Client: My target is small ubiquitin-related modifier 2: MADEKPKEGVKTENNDHINLKVAGQDGSVVQFKIKRHTPLSKLMKAYCERQGLSMRQIRFRFDGQPINETDTPAQVKLHCLRKLSYVYRSQ

My starting minibinder is: MLELLKKLSKYRRVLLAEEIEDKNGRKLYFLKIKKGNKIIEYKFRVIDDDGDNTKVEVTTTFYDDDDDDDYIIIQPEVMDLDDFVREIFRQLQ

The two are predicted to dock like this:
Amino acid sequence: MADEKPKEGVKTENNDHINLKVAGQDGSVVQFKIKRHTPLSKLMKAYCERQGLSMRQIRFRFDGQPINETDTPAQVKLHCLRKLSYVYRSQ
Amino acid sequence: MLELLKKLSKYRRVLLAEEIEDKNGRKLYFLKIKKGNKIIEYKFRVIDDDGDNTKVEVTTTFYDDDDDDDYIIIQPEVMDLDDFVREIFRQLQ
Repeated sequence: MADEKPKEGVKTENNDHINLKVAGQDGSVVQFKIKRHTPLSKLMKAYCERQGLSMRQIRFRFDGQPINETDTPAQVKLHCLRKLSYVYRSQ
Repeated sequence: MLELLKKLSKYRRVLLAEEIEDKNGRKLYFLKIKKGNKIIEYKFRVIDDDGDNTKVEVTTTFYDDDDDDDYIIIQPEVMDLDDFVREIFRQLQ
């Protein structure tokens, strides 16, 4: 029986952390640990603070799609080790 | 390292600058910096010190002052100590 999978995953899945990557335009990758229900705006702000970027100058994307600041990993169905990127806003 | 932490502790925005020793005798360092209503915590240790090029392993955590459940962790990164010191002072600007 595969009891070890359902029990552990079912009870704590929504509160588990996931690991996400953010790719910089210089080829660097920063890996973050974030709860599934934390607004992605917090990750975006932390990334910008770490990199010296302005949130007003960039727009984050996942699989080529824009990410809203109020989205959470759970809402956009992000899984562990998925990679975000950004582009500069054209203004 | 202790000399660096002593210097850093003089800054108003540095809330914590500590050395602790784990049960294996290894030194672990903590540095907390207040930035607006957020706190940046660095947890780091020396992983390679062969003279002129010291490397540290750093875990960076971002907190809001009023919400200890909603934090963001940058997974451990290895960097030159000189680069890490530059990052610290950039945050203190």

Where do they meet?

Consultant: All structures and outcomes here are model predictions, not experimental findings. The binder's fifth strand pairs with the target strand carrying Gln31 and Lys33. Binder Ile72 and Ile74 reach into the groove between that strand and a helix, lined by target Val30, Phe32, Ile34, Leu43 and Ala46. Target Lys35, Lys42, Glu49 and Arg50 form a charged rim.

Client: Would p.Ile72Val, in the binder's fifth strand, be considered affinity-maturing?

Consultant: Yes, predicted affinity rises greatly, and this becomes the current lead. Valine is one carbon smaller but touches the same target residues: Phe32, Ile34, Lys42, Leu43 and Ala46. Binder Asp69 and Tyr71 gain contacts with target Lys35, and binder Gln91 hydrogen-bonds to target Glu49, although binder Asp70 loses its salt bridge. Perhaps the smaller side chain lets the strand settle more comfortably.

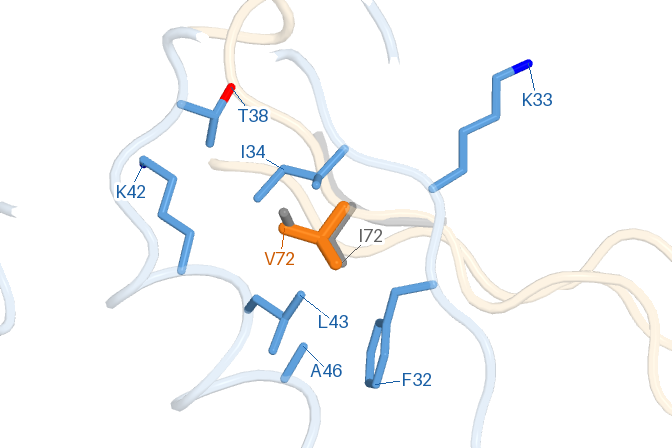
The p.Ile72Val site, with the old side chain gray, the new one orange, and target residues including Phe32, Ile34 and Leu43 blue. In every panel, a dashed line is a polar contact in that particular model; the discussion ignores those that don't recur across predictions.

Client: Should I expect p.Gln91Lys, in the second helix, to boost binding?

Consultant: No, expect little change. A salt bridge to target Glu49 replaces glutamine's hydrogen bond and packing, while binder Arg90 loses its bond to that residue's backbone. The trade appears roughly even.

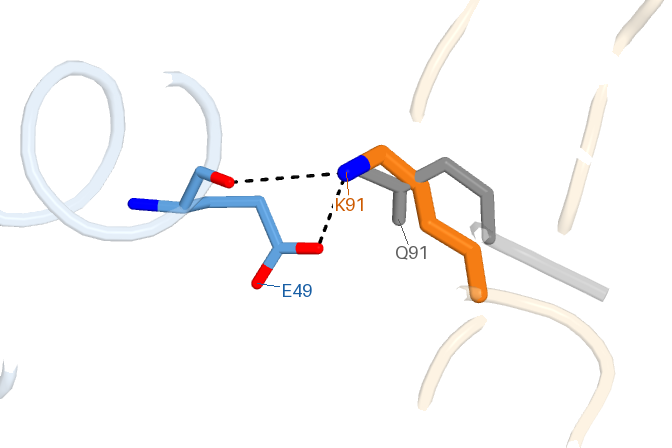
The p.Gln91Lys site beside target Glu49.

Client: Will the target be bound less tightly after p.Ile73Met, in the fifth strand?

Consultant: No, about equally tightly in the prediction. Methionine keeps the backbone pairing and packing with target Lys33. Backbone hydrogen bonds need no particular side chain, which may explain the tolerance.

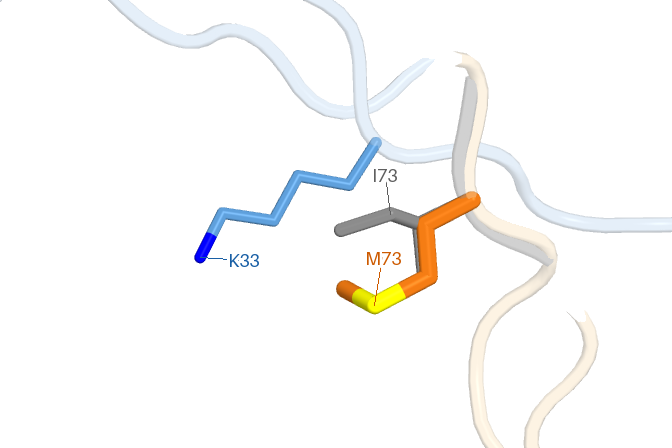
The p.Ile73Met site beside target Lys33.

Client: Would p.Tyr71Asn, on the same strand, be preferred over the current lead?

Consultant: No, neither is predicted to bind better. Tyrosine's hydrogen bond to target His17 and packing against target Lys35 disappear, and the smaller asparagine only grazes the target. Binder Asp70 regains its salt bridge to target Lys42, possibly compensating.

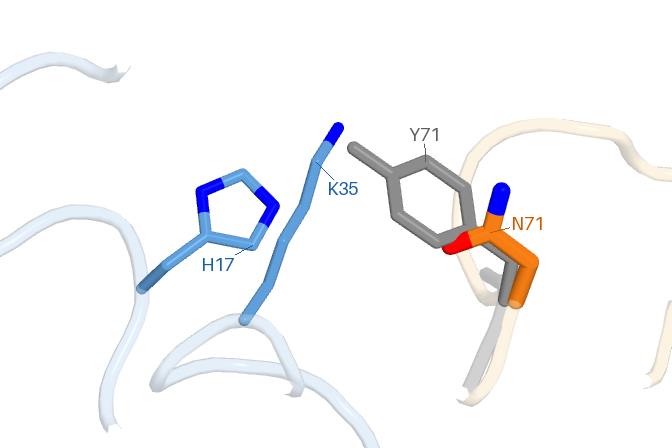
The p.Tyr71Asn site with target His17 and Lys35.

Client: Does p.Phe62Met, in the fourth strand, mature affinity?

Consultant: No, computed affinity stays about flat. Phenylalanine rests against target Ala46 and Glu49, while methionine keeps only Ala46. A new salt bridge from binder Asp67 to target Lys42 may offset the reduced packing.

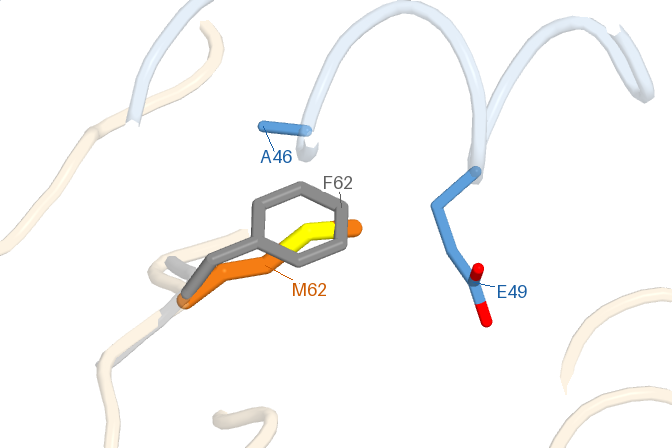
The p.Phe62Met site with target Ala46 and Glu49.

Client: Should I expect a boost from p.Phe62Tyr instead?

Consultant: No, expect much the same binding. The ring still lies against target Ala46 and Glu49, and its added hydroxyl finds no new partner.

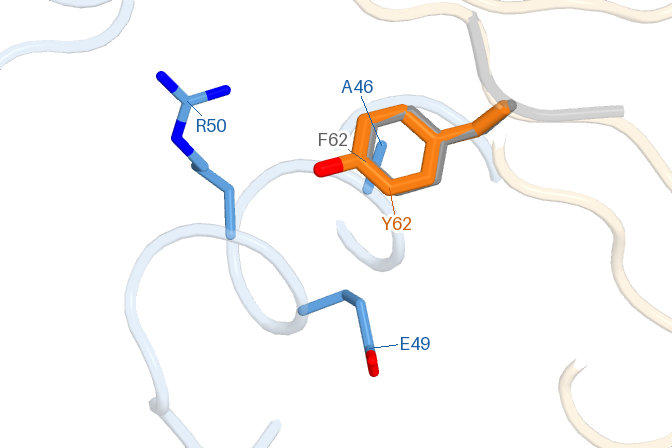
The p.Phe62Tyr site with target Ala46, Glu49 and Arg50.

Client: Will binding be less tight after p.Leu16Arg/p.Ile73Met, in the first and fifth strands?

Consultant: No, it is predicted to be tighter, and both substitutions join Val72 in the current lead. The binder adopts a different pose, its fifth strand slipping by one residue. Position 73 leaves target Lys33 and points its methionine into the groove, against target Val30, Phe32, Tyr47 and Arg50. Binder Tyr71 takes over the pocket Val72 occupied, while binder Val72 and Ile74 pair with the backbones of target Lys33 and Gln31, respectively.

Binder Arg16 makes no lasting target contact. Since Met73 alone changes little, arginine seems to matter, but whether it acts independently or needs methionine is unresolved.

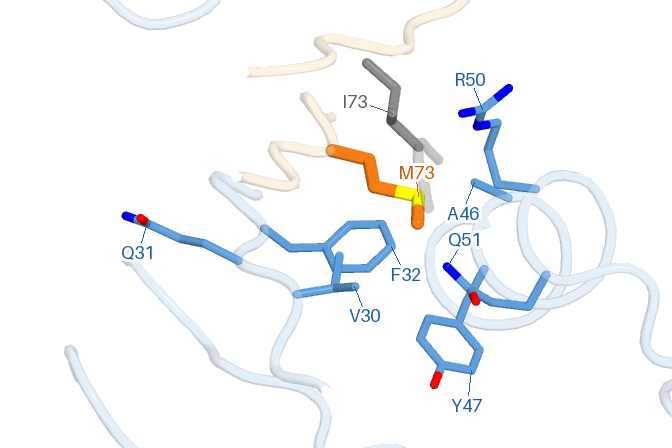
The p.Ile73Met site with target residues including Val30, Phe32, Tyr47 and Arg50.

Client: Would p.Asp64Glu, in the fourth strand, be preferred over this lead?

Consultant: No, the predictions favor neither. Aspartate has no stable target contact, whereas glutamate makes a backbone hydrogen bond with target Lys11. Other contacts come and go, with binder Met73 trading target Tyr47 for Ala46, apparently without net benefit.

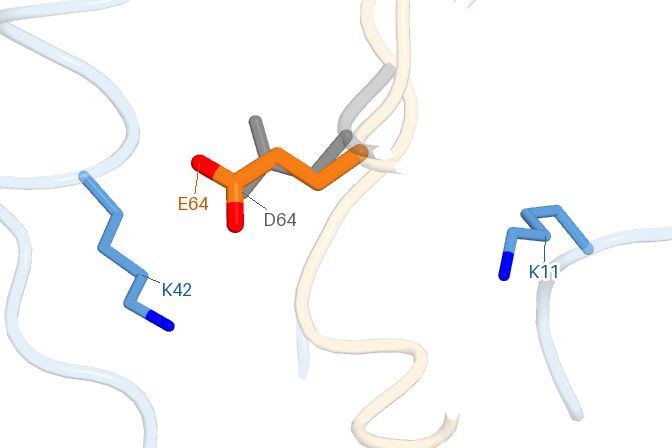
The p.Asp64Glu site with target Lys11 and Lys42.

Client: Would p.Lys38Glu, in the third strand, count as affinity-maturing?

Consultant: No, it erodes predicted affinity. Lysine sits just within reach of target Glu49, while glutamate lies against target Lys45 in a different pose. Placing a negative charge near Glu49 may disfavor the lead's arrangement.

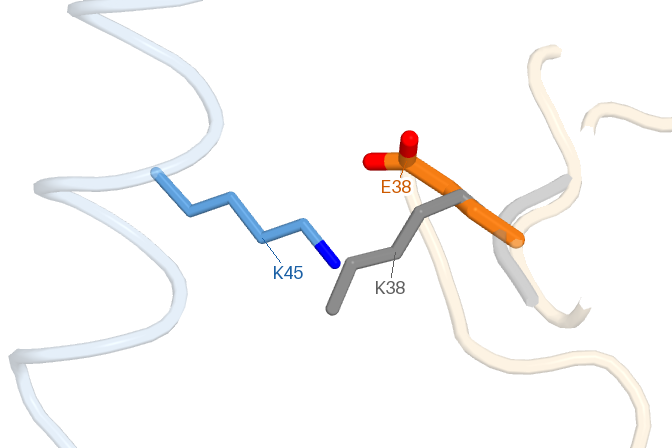
The p.Lys38Glu site with target Lys45, the old binder overlaid on the new pose.

Client: Should p.Gln91Leu, in the second helix, boost binding?

Consultant: No, expect a decline. In the current lead, glutamine only brushes target Arg50, and leucine brushes target Glu49 in a different pose. A hydrophobic side chain may suit this charged rim poorly, though such faint contacts explain little.

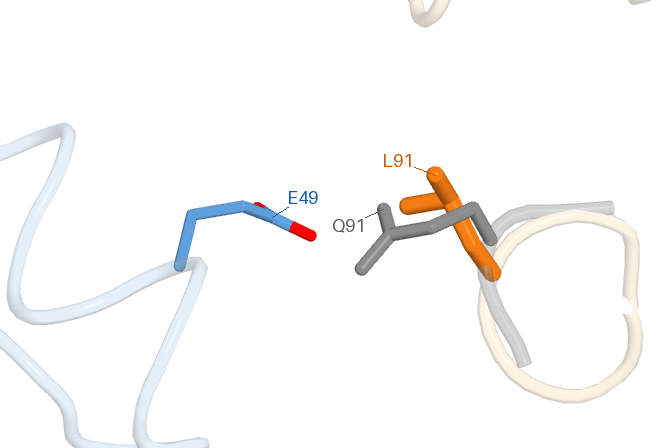
The p.Gln91Leu site with target Glu49, the old binder overlaid on the new pose.

Client: Will the target be held less tightly after p.Glu41Leu, in the third strand?

Consultant: Yes, far less tightly, by prediction. Neither side chain makes a lasting target contact. The pose shifts, and despite a new salt bridge elsewhere, binder Met73 loses target Tyr47 and binder Gln75 loses its hydrogen bond to target Gln51. The effect seems indirect, and the contacts do not reveal its cause.

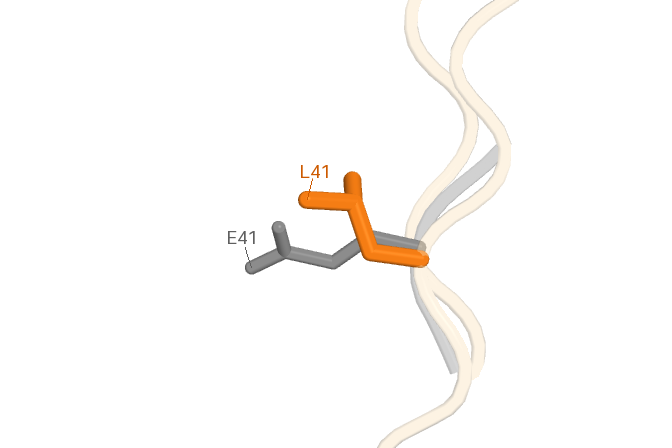
The p.Glu41Leu site, the old binder overlaid on the new pose, with no target residue close enough to draw.

Client: Would p.Ile74Leu, in the fifth strand, be preferred for engaging the target?

Consultant: No, the current lead is predicted to bind far better. Isoleucine pairs with the backbone of target Gln31 and leans on target Lys33. Leucine instead meets target Phe32 and Arg50 in a different pose, without that pairing. Beta-branched residues such as isoleucine favor extended strands, which may help hold this alignment.

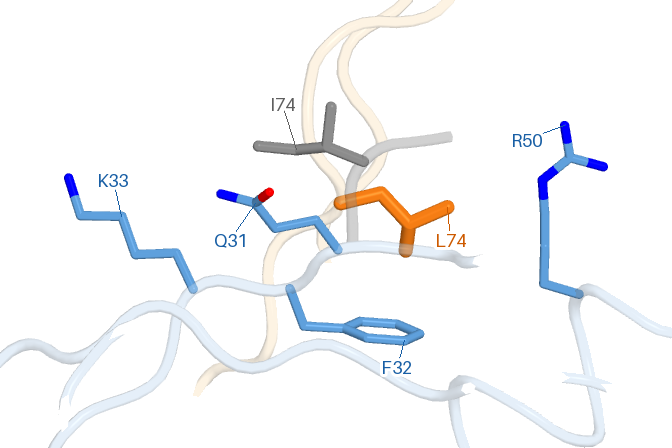
The p.Ile74Leu site with target Gln31, Phe32, Lys33 and Arg50.

Client: Is p.Glu41Leu/p.Glu87Ile, in the third strand and second helix, affinity-maturing?

Consultant: No, modelled affinity falls. Binder Glu87's salt bridge to target Arg50 gives way to isoleucine packing, while Leu41 still has no stable contact. The pose shifts, and binder Asp68 and Asp69 lose backbone hydrogen bonds with target Lys35 and His17. Since p.Glu41Leu is damaging alone, the decline cannot be pinned on Ile87.

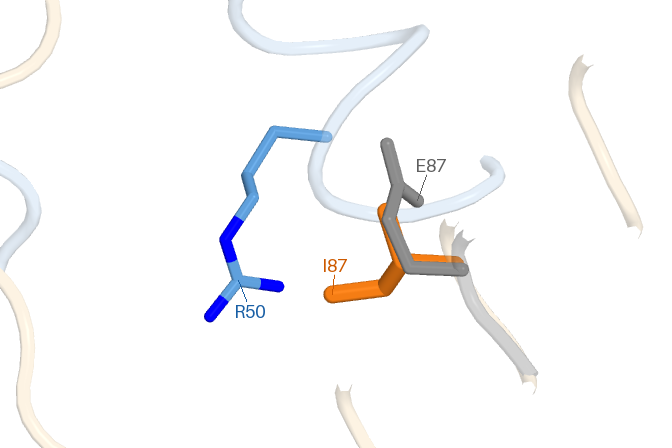
The p.Glu87Ile site with target Arg50, the old binder overlaid on the new pose.

Client: Should I expect p.Ile47Val, in the third strand, to boost binding?

Consultant: No, expect no real change. Neither residue engages the target consistently, and valine keeps the branched, hydrophobic character that suits a strand.

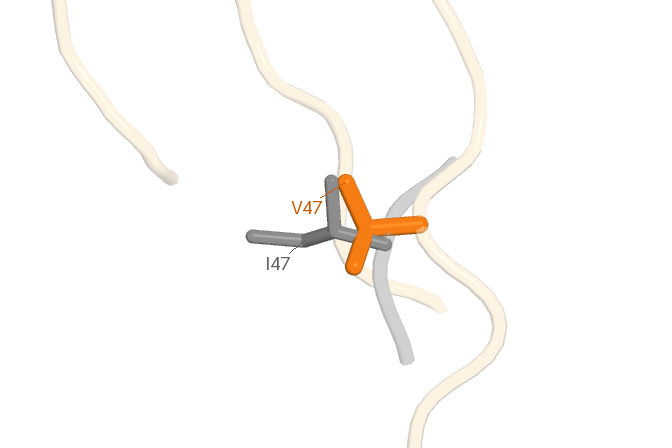
The p.Ile47Val site, with no target residue close enough to draw.

Client: Will p.Asp69Tyr, in the loop before the fifth strand, loosen binding?

Consultant: No, predicted binding is about equally tight. The backbone hydrogen bond with target His17 survives, and the ring adds packing against target Lys11 without evident benefit. The backbone may matter more than the side chain here.

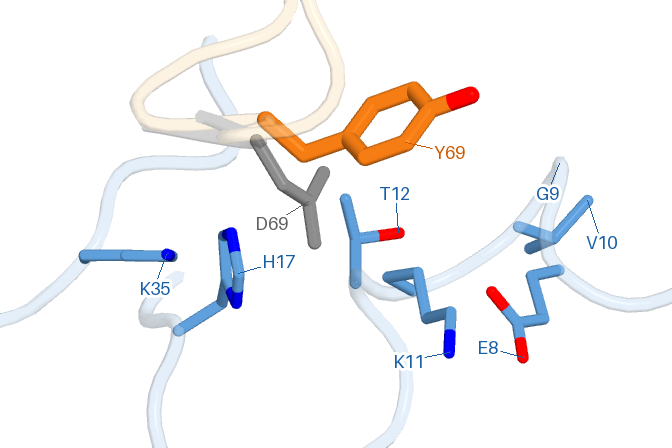
The p.Asp69Tyr site with target residues including Lys11, His17 and Lys35.

Client: Would p.Lys38His, in the third strand, be preferred over the current lead?

Consultant: No, neither has a computed advantage. Histidine, like lysine, only skims target Glu49. Being mostly neutral, it suggests that this position needs no positive charge, and that glutamate's problem may be its negative one.

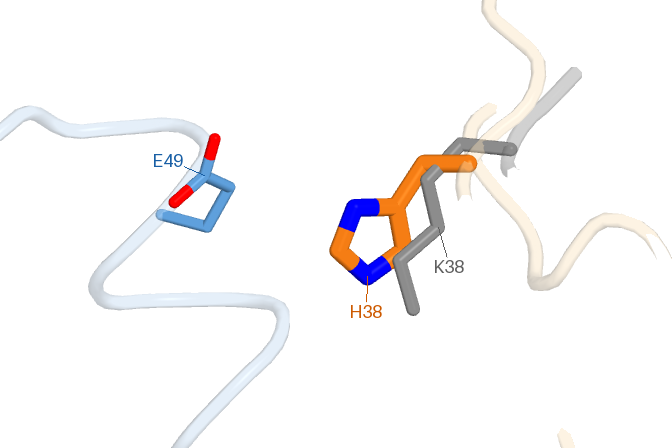
The p.Lys38His site beside target Glu49.

Client: Would the loop substitution p.Asp70Glu mature affinity?

Consultant: No, predicted affinity drops sharply. Aspartate pairs with the backbone of target Lys35, nestles against target Thr38 and Lys42, and forms a salt bridge with the latter. Glutamate keeps the Lys42 contacts but loses the others in a different pose. With charge unchanged, the extra methylene is the likely difficulty.

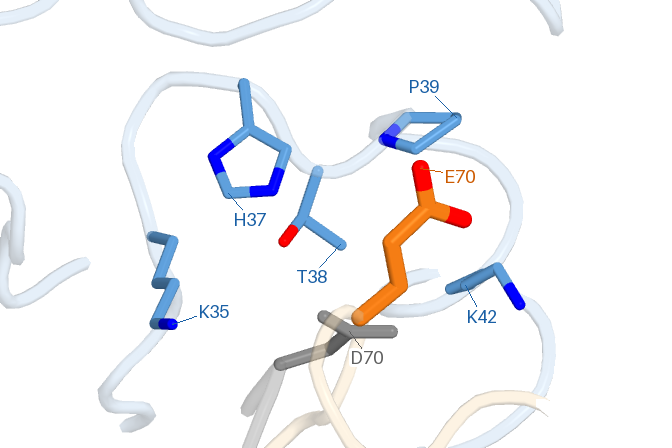
The p.Asp70Glu site with target residues including Lys35, Thr38 and Lys42.

Client: Should I expect a boost from p.Arg16Gln/p.Glu87Phe, in the first strand and second helix?

Consultant: No, expect weaker binding. The pose changes, and phenylalanine rests on target Arg50 without glutamate's salt bridge. Binder position 16 has no lasting contact either way. Losing the charge pair could hurt, as could losing an indirect effect of Arg16, and this variant cannot separate them.

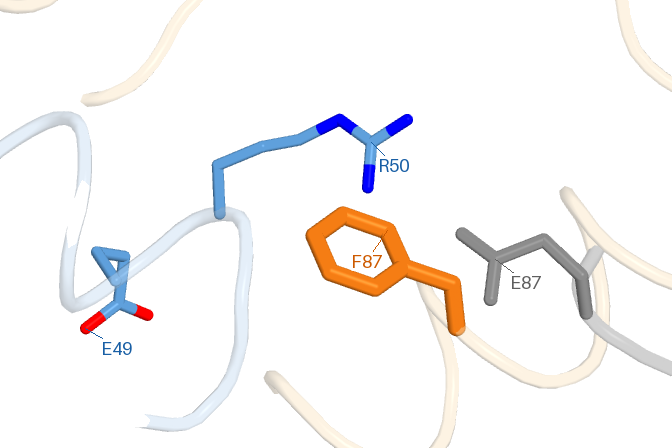
The p.Glu87Phe site with target Glu49 and Arg50.

Client: Will the target be bound less tightly after p.Tyr42Arg/p.Phe62Tyr, in the third and fourth strands?

Consultant: Yes, less tightly in the prediction. Both binder positions lose touch with target Arg50, a faint contact in Tyr42's case, though Tyr62 retains target Ala46 and Glu49. The pose shifts, and salt bridges form while binder residues 68 to 70 lose their backbone hydrogen bonds to the target. The earlier tolerance of p.Phe62Tyr casts suspicion on binder Arg42, but that result comes from another pose.

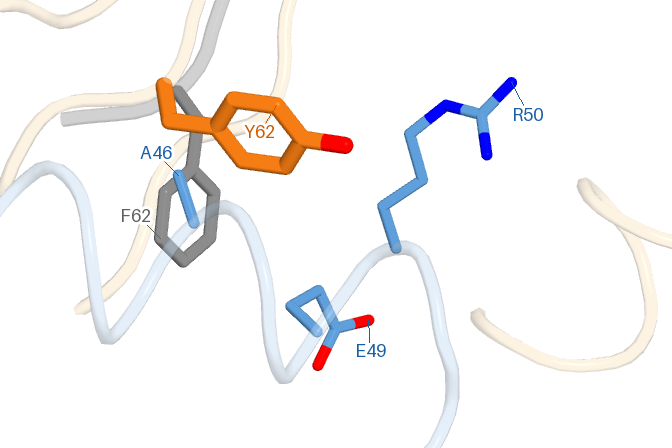
The p.Phe62Tyr site with target Ala46, Glu49 and Arg50, the old binder overlaid on the new pose.

Client: Which design comes out best overall?

Consultant: The one carrying p.Leu16Arg/p.Ile72Val/p.Ile73Met, which is predicted to bind far better than the start and has a confidently modelled interface: MLELLKKLSKYRRVLRAEEIEDKNGRKLYFLKIKKGNKIIEYKFRVIDDDGDNTKVEVTTTFYDDDDDDDYVMIQPEVMDLDDFVREIFRQLQ

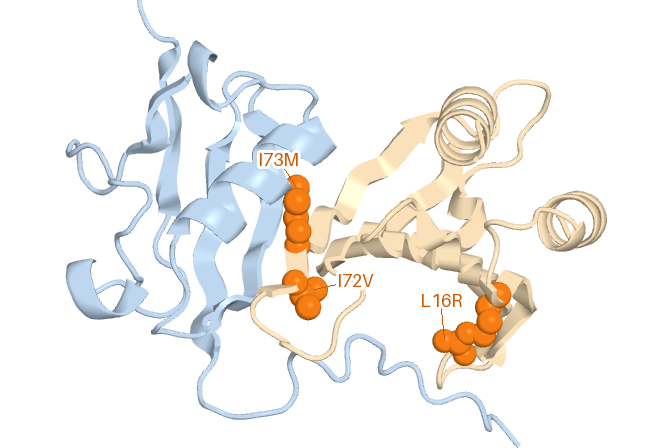
The final complex, with the target pale blue, the binder pale orange, and side chains that differ from the start as orange spheres.

Client: So what does this target want from a binder?

Consultant: The predictions favor a strand that extends the target's sheet, with binder Asp70, Val72 and Ile74 pairing with the backbones of target Lys35, Lys33 and Gln31. Between them, an aromatic Tyr71 and a flexible, hydrophobic Met73 fill the groove around target Phe32, while binder Phe62 covers the helix near target Ala46. At the rim, the best design sets a short acid, Asp70, against target Lys42, and Glu87 against target Arg50.

They also favor keeping binder Arg16 and Glu41, although neither holds the target directly. They disfavor lengthening binder Asp70 to glutamate, swapping Ile74 for leucine, putting glutamate at 38, or putting leucine at 41 or 91. Extra peripheral contacts bring little predicted gain, and every variant that falls behind the best design also disturbs its pose, so even conservative substitutions deserve a check on whether the strand pairing survives.